On this TfoX N-terminal domain-containing protein, the binder covers a surface where hydrophobic strand residues meet a helical stretch, with glycine-containing loop and charged side chains close by. The binder is a nanobody, and each candidate makes one or more swaps in the running best. All structures and binding effects described here are predictions, and none has been measured.

Target sequence: MFGGITFMVNGKMCISVGPNRLMCRIDPELHEQAIEREGVRAVKMNGRAYRGFVHVREKAVASKRDLNYWVRVCLDFNKRAKASR

Starting nanobody: QVQLQESGGGLVQPGGSLRLSCAASGFTFSSHIMYWVRQAPEKGLEWVSTIFFSGRLIYYKDSVKGRFTVSRDNAKNTLYLQMNSLKPEDAAQYYCAKVDNIFHILTGEGDSRGQGTQVTVSS

Residues are numbered sequentially along each chain, not by an antibody scheme.

Candidate 1, Ser31Asp + His32Tyr + Arg56Asp, is predicted to bind far more weakly than the starting design, with no reliable placement on the target. In CDR1, Ser31 originally rests against target Gly3 and His32 grazes target Ile5. Arg56, in CDR2, hydrogen-bonds to the backbone of target Pro19 and forms a salt bridge with target Glu58. Aspartate would turn that attraction into repulsion, though the other swaps may share the blame.

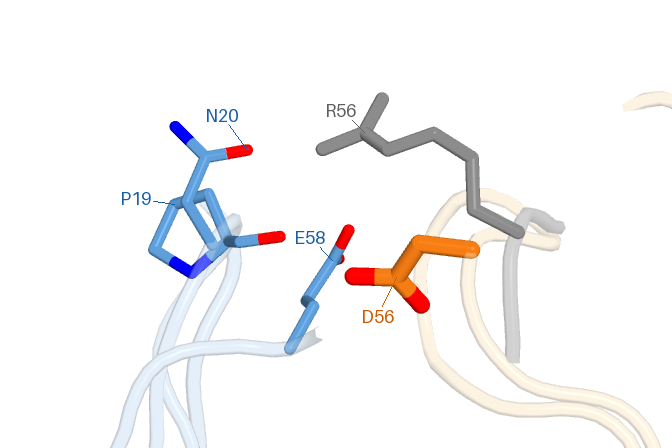
Arg56Asp laid onto the earlier pose, with the old side chain gray, the new one orange, and target Pro19, Asn20 and Glu58 blue. Throughout, dashed lines are the polar contacts of just the one model drawn; the text counts only contacts that most of the models share.

With candidate 2, Thr28Val + Leu57Glu + Ile102Met, predicted affinity falls sharply and the pose becomes uncertain. Thr28 in CDR1 has no lasting contact to lose, but Leu57 in CDR2 lies against target Glu58 and Val61, and Ile102 in CDR3 nestles among target Phe7, Ile15 and Val71. A new negative charge beside Glu58 is one plausible cause.

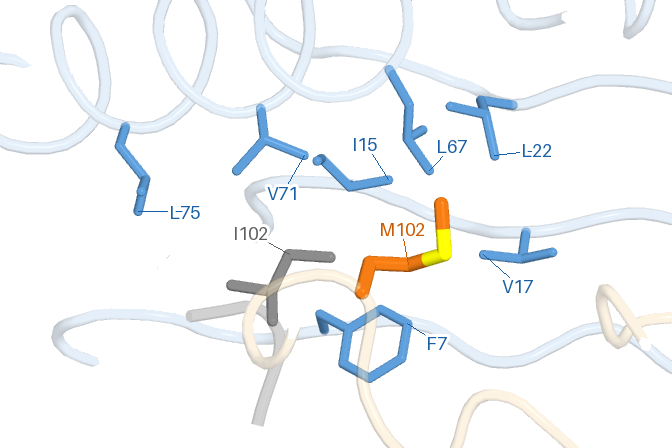
Ile102Met among target residues including Phe7, Ile15, Val71 and Leu75.

Candidate 3 makes the single CDR2 swap Ser54Met and is predicted to bind more tightly. Serine only brushes target Pro19 and Glu58, whereas methionine settles against Pro19. Its longer, nonpolar side chain probably suits the proline ring. This becomes the running best.

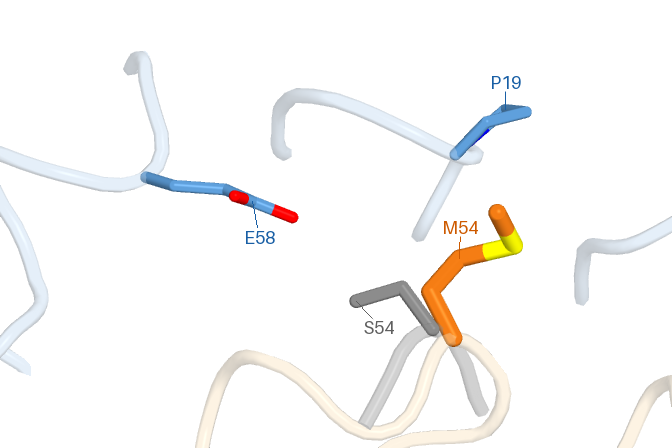
Ser54Met beside target Pro19 and Glu58.

Asn101Val, in CDR3, is candidate 4, and predicted affinity falls a long way. The asparagine hardly reaches target Phe7, and the variant has no dependable pose. So slight a contact doesn't explain the loss.

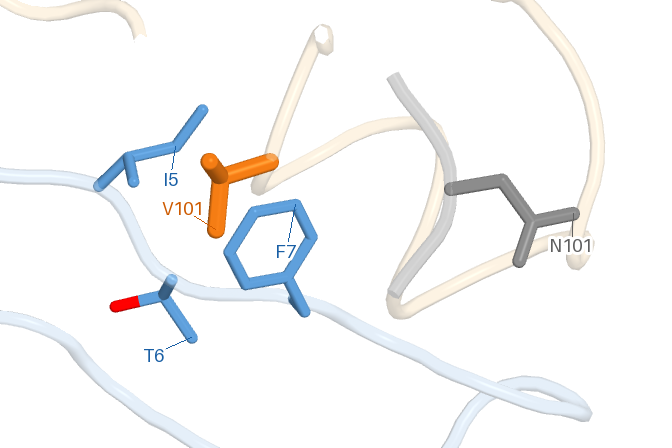
Asn101Val overlaid on the earlier pose, near target Ile5, Thr6 and Phe7.

Candidate 5, Leu57Lys, is predicted to bind much more weakly and cannot be placed with confidence. Lysine might seem a natural partner for target Glu58, but the leucine it replaces packs against both that residue and target Val61. The position likely depends on nonpolar packing, which would also fit the result with glutamate in candidate 2.

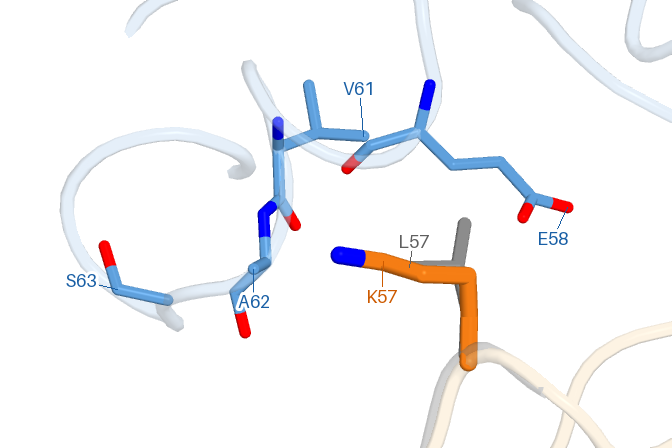
Leu57Lys overlaid on the earlier pose, with target Glu58, Val61, Ala62 and Ser63.

For candidate 6, Leu106Phe in CDR3, predicted affinity falls. The ring keeps leucine's contacts with target Lys64 and Leu67 and adds target Asn68. However, the nanobody framework loses its polar links to Lys64: the backbone hydrogen bond from Tyr60 and the salt bridge from Asp62. The extra bulk may nudge the lysine away from those partners.

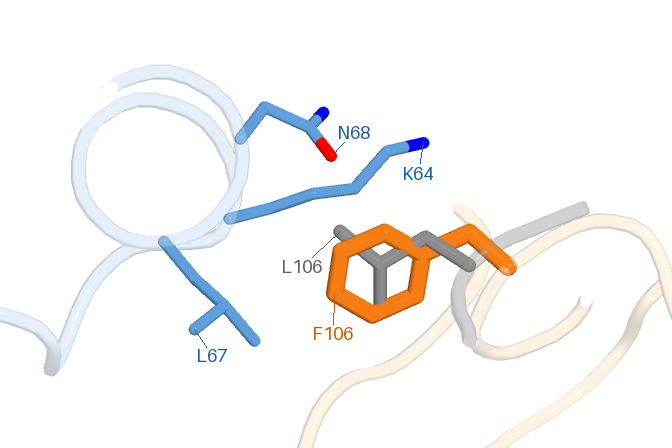
Leu106Phe next to target Lys64, Leu67 and Asn68.

Candidate 7 combines Phe53Leu + Met54Phe + Asn101Tyr, and predicted affinity rises. In CDR2, Phe53 spans target Gly3, Gly4, Val17, Gly18 and Pro19, while the smaller leucine sits against Gly4, Ile5 and Val17. Phe54 takes over methionine's contact with target Pro19, and Tyr101, like the asparagine, only skims target Phe7. This comparison cannot assign credit to any one swap, and all three enter the running best.

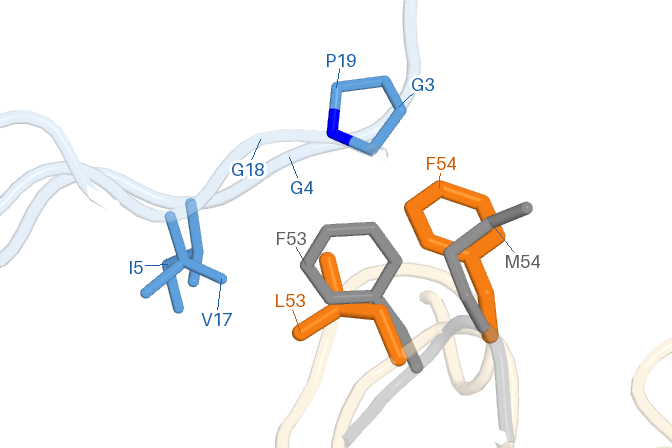
Phe53Leu and Met54Phe with target Gly3, Gly4, Ile5, Val17, Gly18 and Pro19.

Asp100Leu, candidate 8, leaves predicted affinity about level. Either side chain at this CDR3 position makes only glancing contact with target Phe7, so added hydrophobicity presumably has little to work with. A hydrogen bond from binder Arg56 to target Asn20 disappears at no evident cost. The swap is not kept.

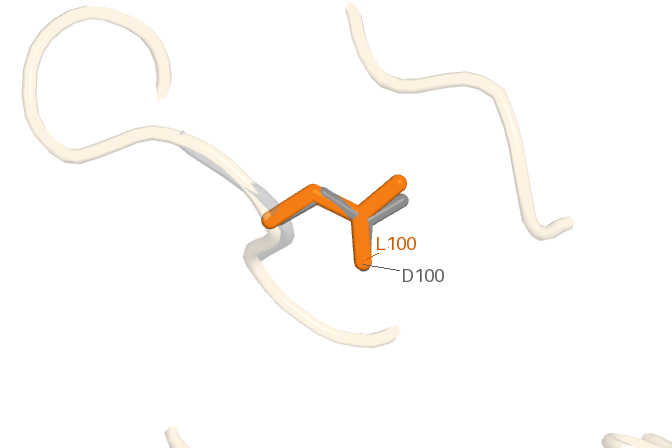
Asp100Leu, with no target residue near enough to draw.

Candidate 9, Ile33Glu + Tyr59His + Ile102Asp, is predicted to bind far more weakly, and no trustworthy pose emerges. In the running best, CDR1's Ile33 and CDR3's Ile102 both press on target Phe7, with Ile102 also reaching target Ile15, Val71 and Leu75. Burying acids there would probably be costly. Histidine may also disturb the work of CDR2's Tyr59, which hydrogen-bonds to the backbone of target Val61 and lies along target Ser63, Lys64 and Leu67.

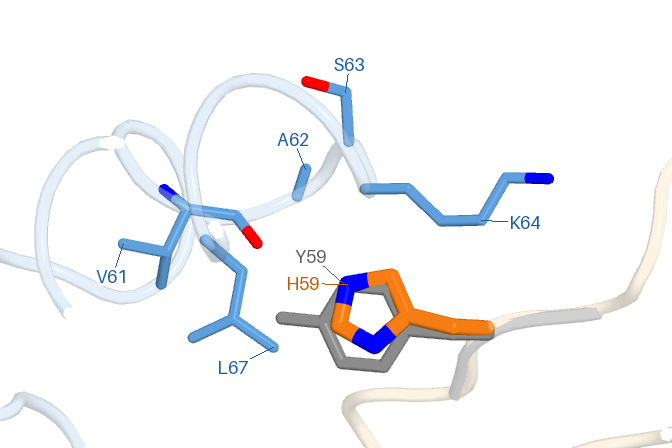
Tyr59His set on the earlier pose, near target Val61, Ser63, Lys64 and Leu67.

Candidate 10 applies Phe54Met and is predicted to bind more tightly, making it the running best. Both side chains touch target Pro19, but contacts appear elsewhere: binder Ser31 with target Gly4, binder Ile33 with target Val17, and binder Leu53 with target Gly18. Flexible methionine may let the neighboring residues seat better than a rigid ring does.

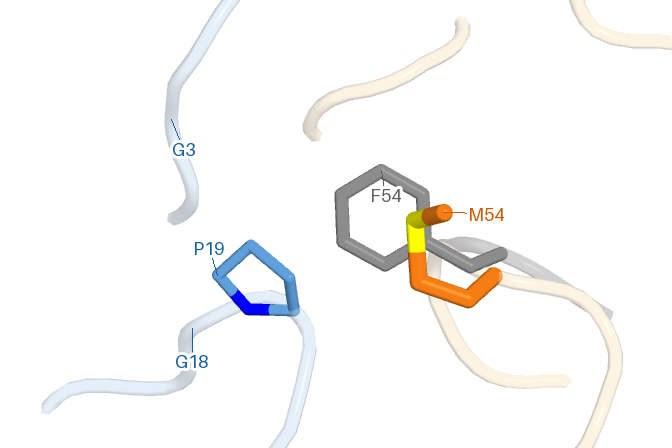
Phe54Met alongside target Gly3, Gly18 and Pro19.

With His32Val + Ile33Tyr + Tyr59Arg, candidate 11, predicted affinity falls steeply and the binding geometry is unresolved. The swaps alter the binder's contacts with target Ile5 (from His32), Phe7 and Val17 (from Ile33), and the Val61 to Leu67 stretch (from Tyr59). Tyrosine could crowd the strands, and arginine would bring positive charge near target Lys64, but these effects can't be separated.

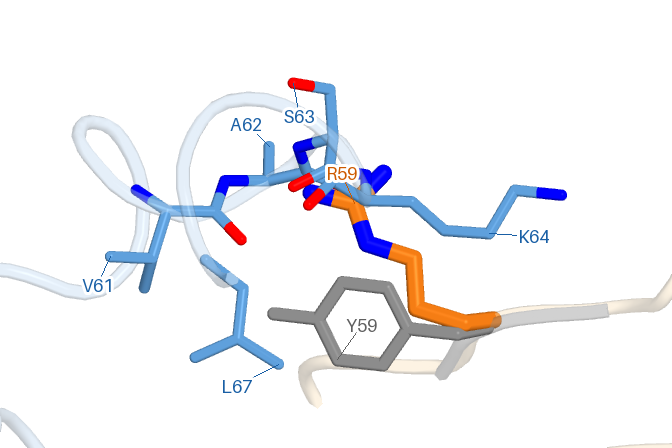
Tyr59Arg set on the earlier pose, beside target Val61, Lys64 and Leu67.

Candidate 12 carries Ser31Tyr + Tyr59Glu + Leu106Ile and is predicted to bind much more weakly, again without a settled pose. A large ring replaces the small serine beside target Gly4, while both other swaps reshape the packing on target Lys64 and Leu67. Any attraction between glutamate and Lys64 apparently cannot offset the combined disruption.

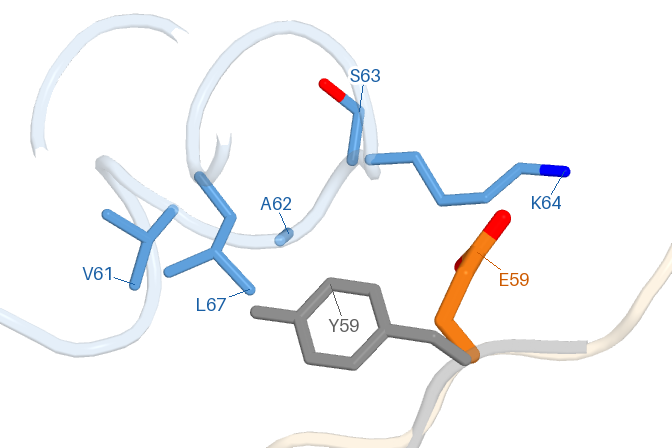
Tyr59Glu placed on the earlier pose, with target Val61, Lys64 and Leu67.

Tyr59Trp alone, candidate 13, is predicted to bind about as tightly as the running best. Tryptophan retains the hydrogen bond to target Val61's backbone, adds one to Ala62's, and still covers Lys64 and Leu67, though not Ser63. Nearby, binder Phe52 trades target Leu67 for Arg21 and Leu22, binder Leu53 trades target Gly4 for Pro19, and binder Ile33 leaves target Val17. Gains and losses seem to cancel, and tyrosine stays.

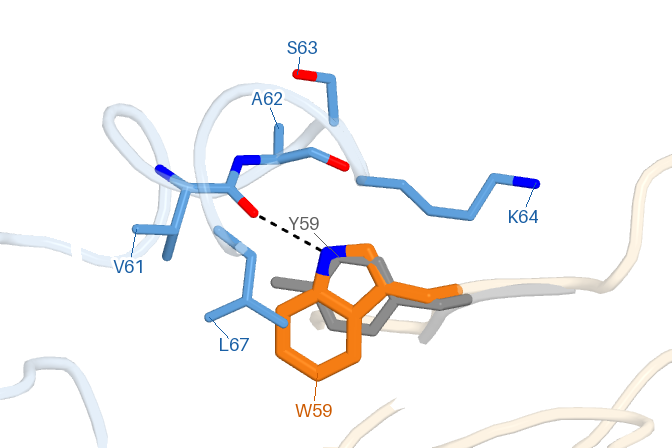
Tyr59Trp with target Val61, Ala62, Ser63, Lys64 and Leu67.

In candidate 14, Leu53Phe, predicted affinity falls sharply. Phenylalanine meets the same target residues as leucine, Gly4, Val17 and Gly18, but binder Ser31 loses Gly4 and binder Ile33 loses Val17. The larger ring may hold CDR1 off the surface. This isolates position 53 and shows that the predictions prefer leucine in this background.

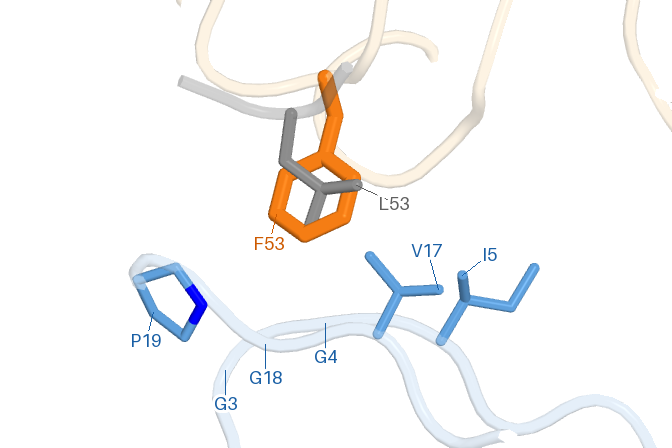
Leu53Phe among target residues including Gly4, Val17 and Gly18.

Candidate 15, Ser31Asp + Met54Asp + Val99Asp, is predicted to bind far more weakly, and its placement is uncertain. The replaced residues touch target Gly4, Pro19 and, from CDR3, Phe7. None of those partners offers a positive charge, so the aspartates would likely shed water for little return.

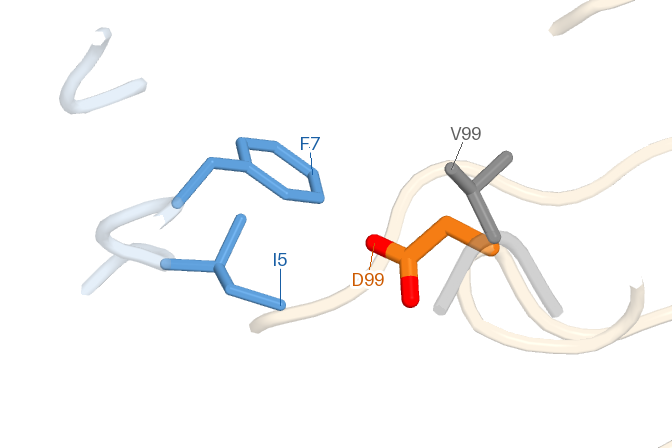
Val99Asp laid onto the earlier pose, near target Ile5 and Phe7.

Candidate 16 tries Leu57Lys on the present running best, and predicted affinity falls heavily, with no reliable pose. Leucine still rests on target Glu58 and Val61 in this background, and lysine again seems a poor substitute for that packing.

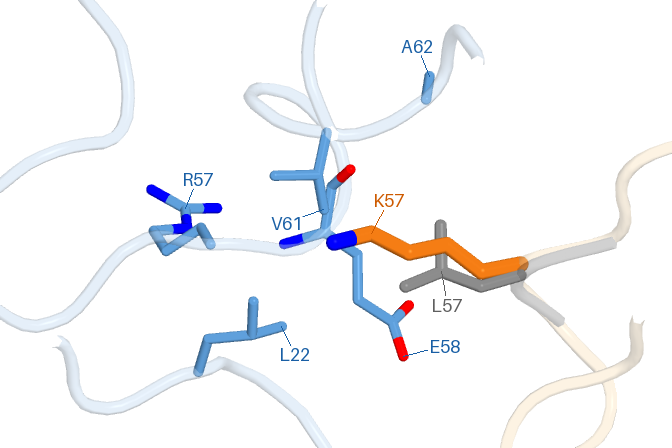
Leu57Lys laid onto the earlier pose, with target Leu22, Arg57, Glu58, Val61 and Ala62.

The overall best is candidate 10, which differs from the start by Phe53Leu + Ser54Met + Asn101Tyr. It is predicted to bind far more tightly than the starting nanobody, with a confidently modelled interface.

Final sequence: QVQLQESGGGLVQPGGSLRLSCAASGFTFSSHIMYWVRQAPEKGLEWVSTIFLMGRLIYYKDSVKGRFTVSRDNAKNTLYLQMNSLKPEDAAQYYCAKVDYIFHILTGEGDSRGQGTQVTVSS

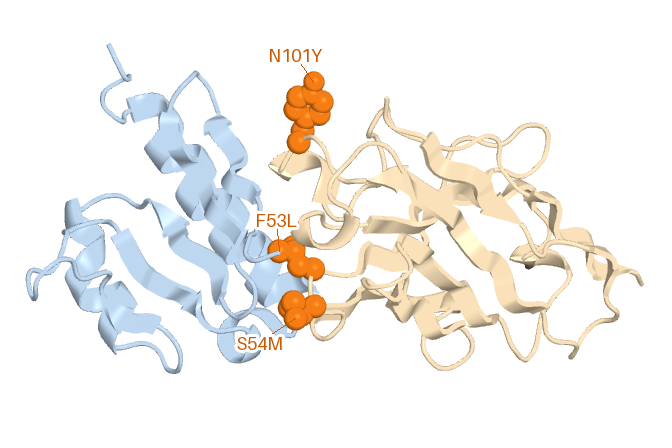
The whole final complex, with the target pale blue, the binder pale orange and the side chains changed from the start as orange spheres.

For this target, the predictions favor nonpolar side chains of the right size. Binder Ile33, Phe52, Val99 and Ile102 cover the patch around target Phe7, Ile15 and Val17. Leucine does better than phenylalanine at binder positions 53 and 106, and better than lysine at 57. At 54, methionine against target Pro19 outperforms serine and phenylalanine. Position 59 appears to suit an aromatic hydrogen-bond donor, either tyrosine or tryptophan, while Tyr101's own contribution remains unknown.

The favored designs also keep the salt bridges from binder Arg56 to target Glu58 and from binder Asp62 to target Lys64. The predictions argue against valine at 101, extra bulk that costs neighboring contacts, and charges at the packing positions, although most of those charges are tested only alongside other swaps.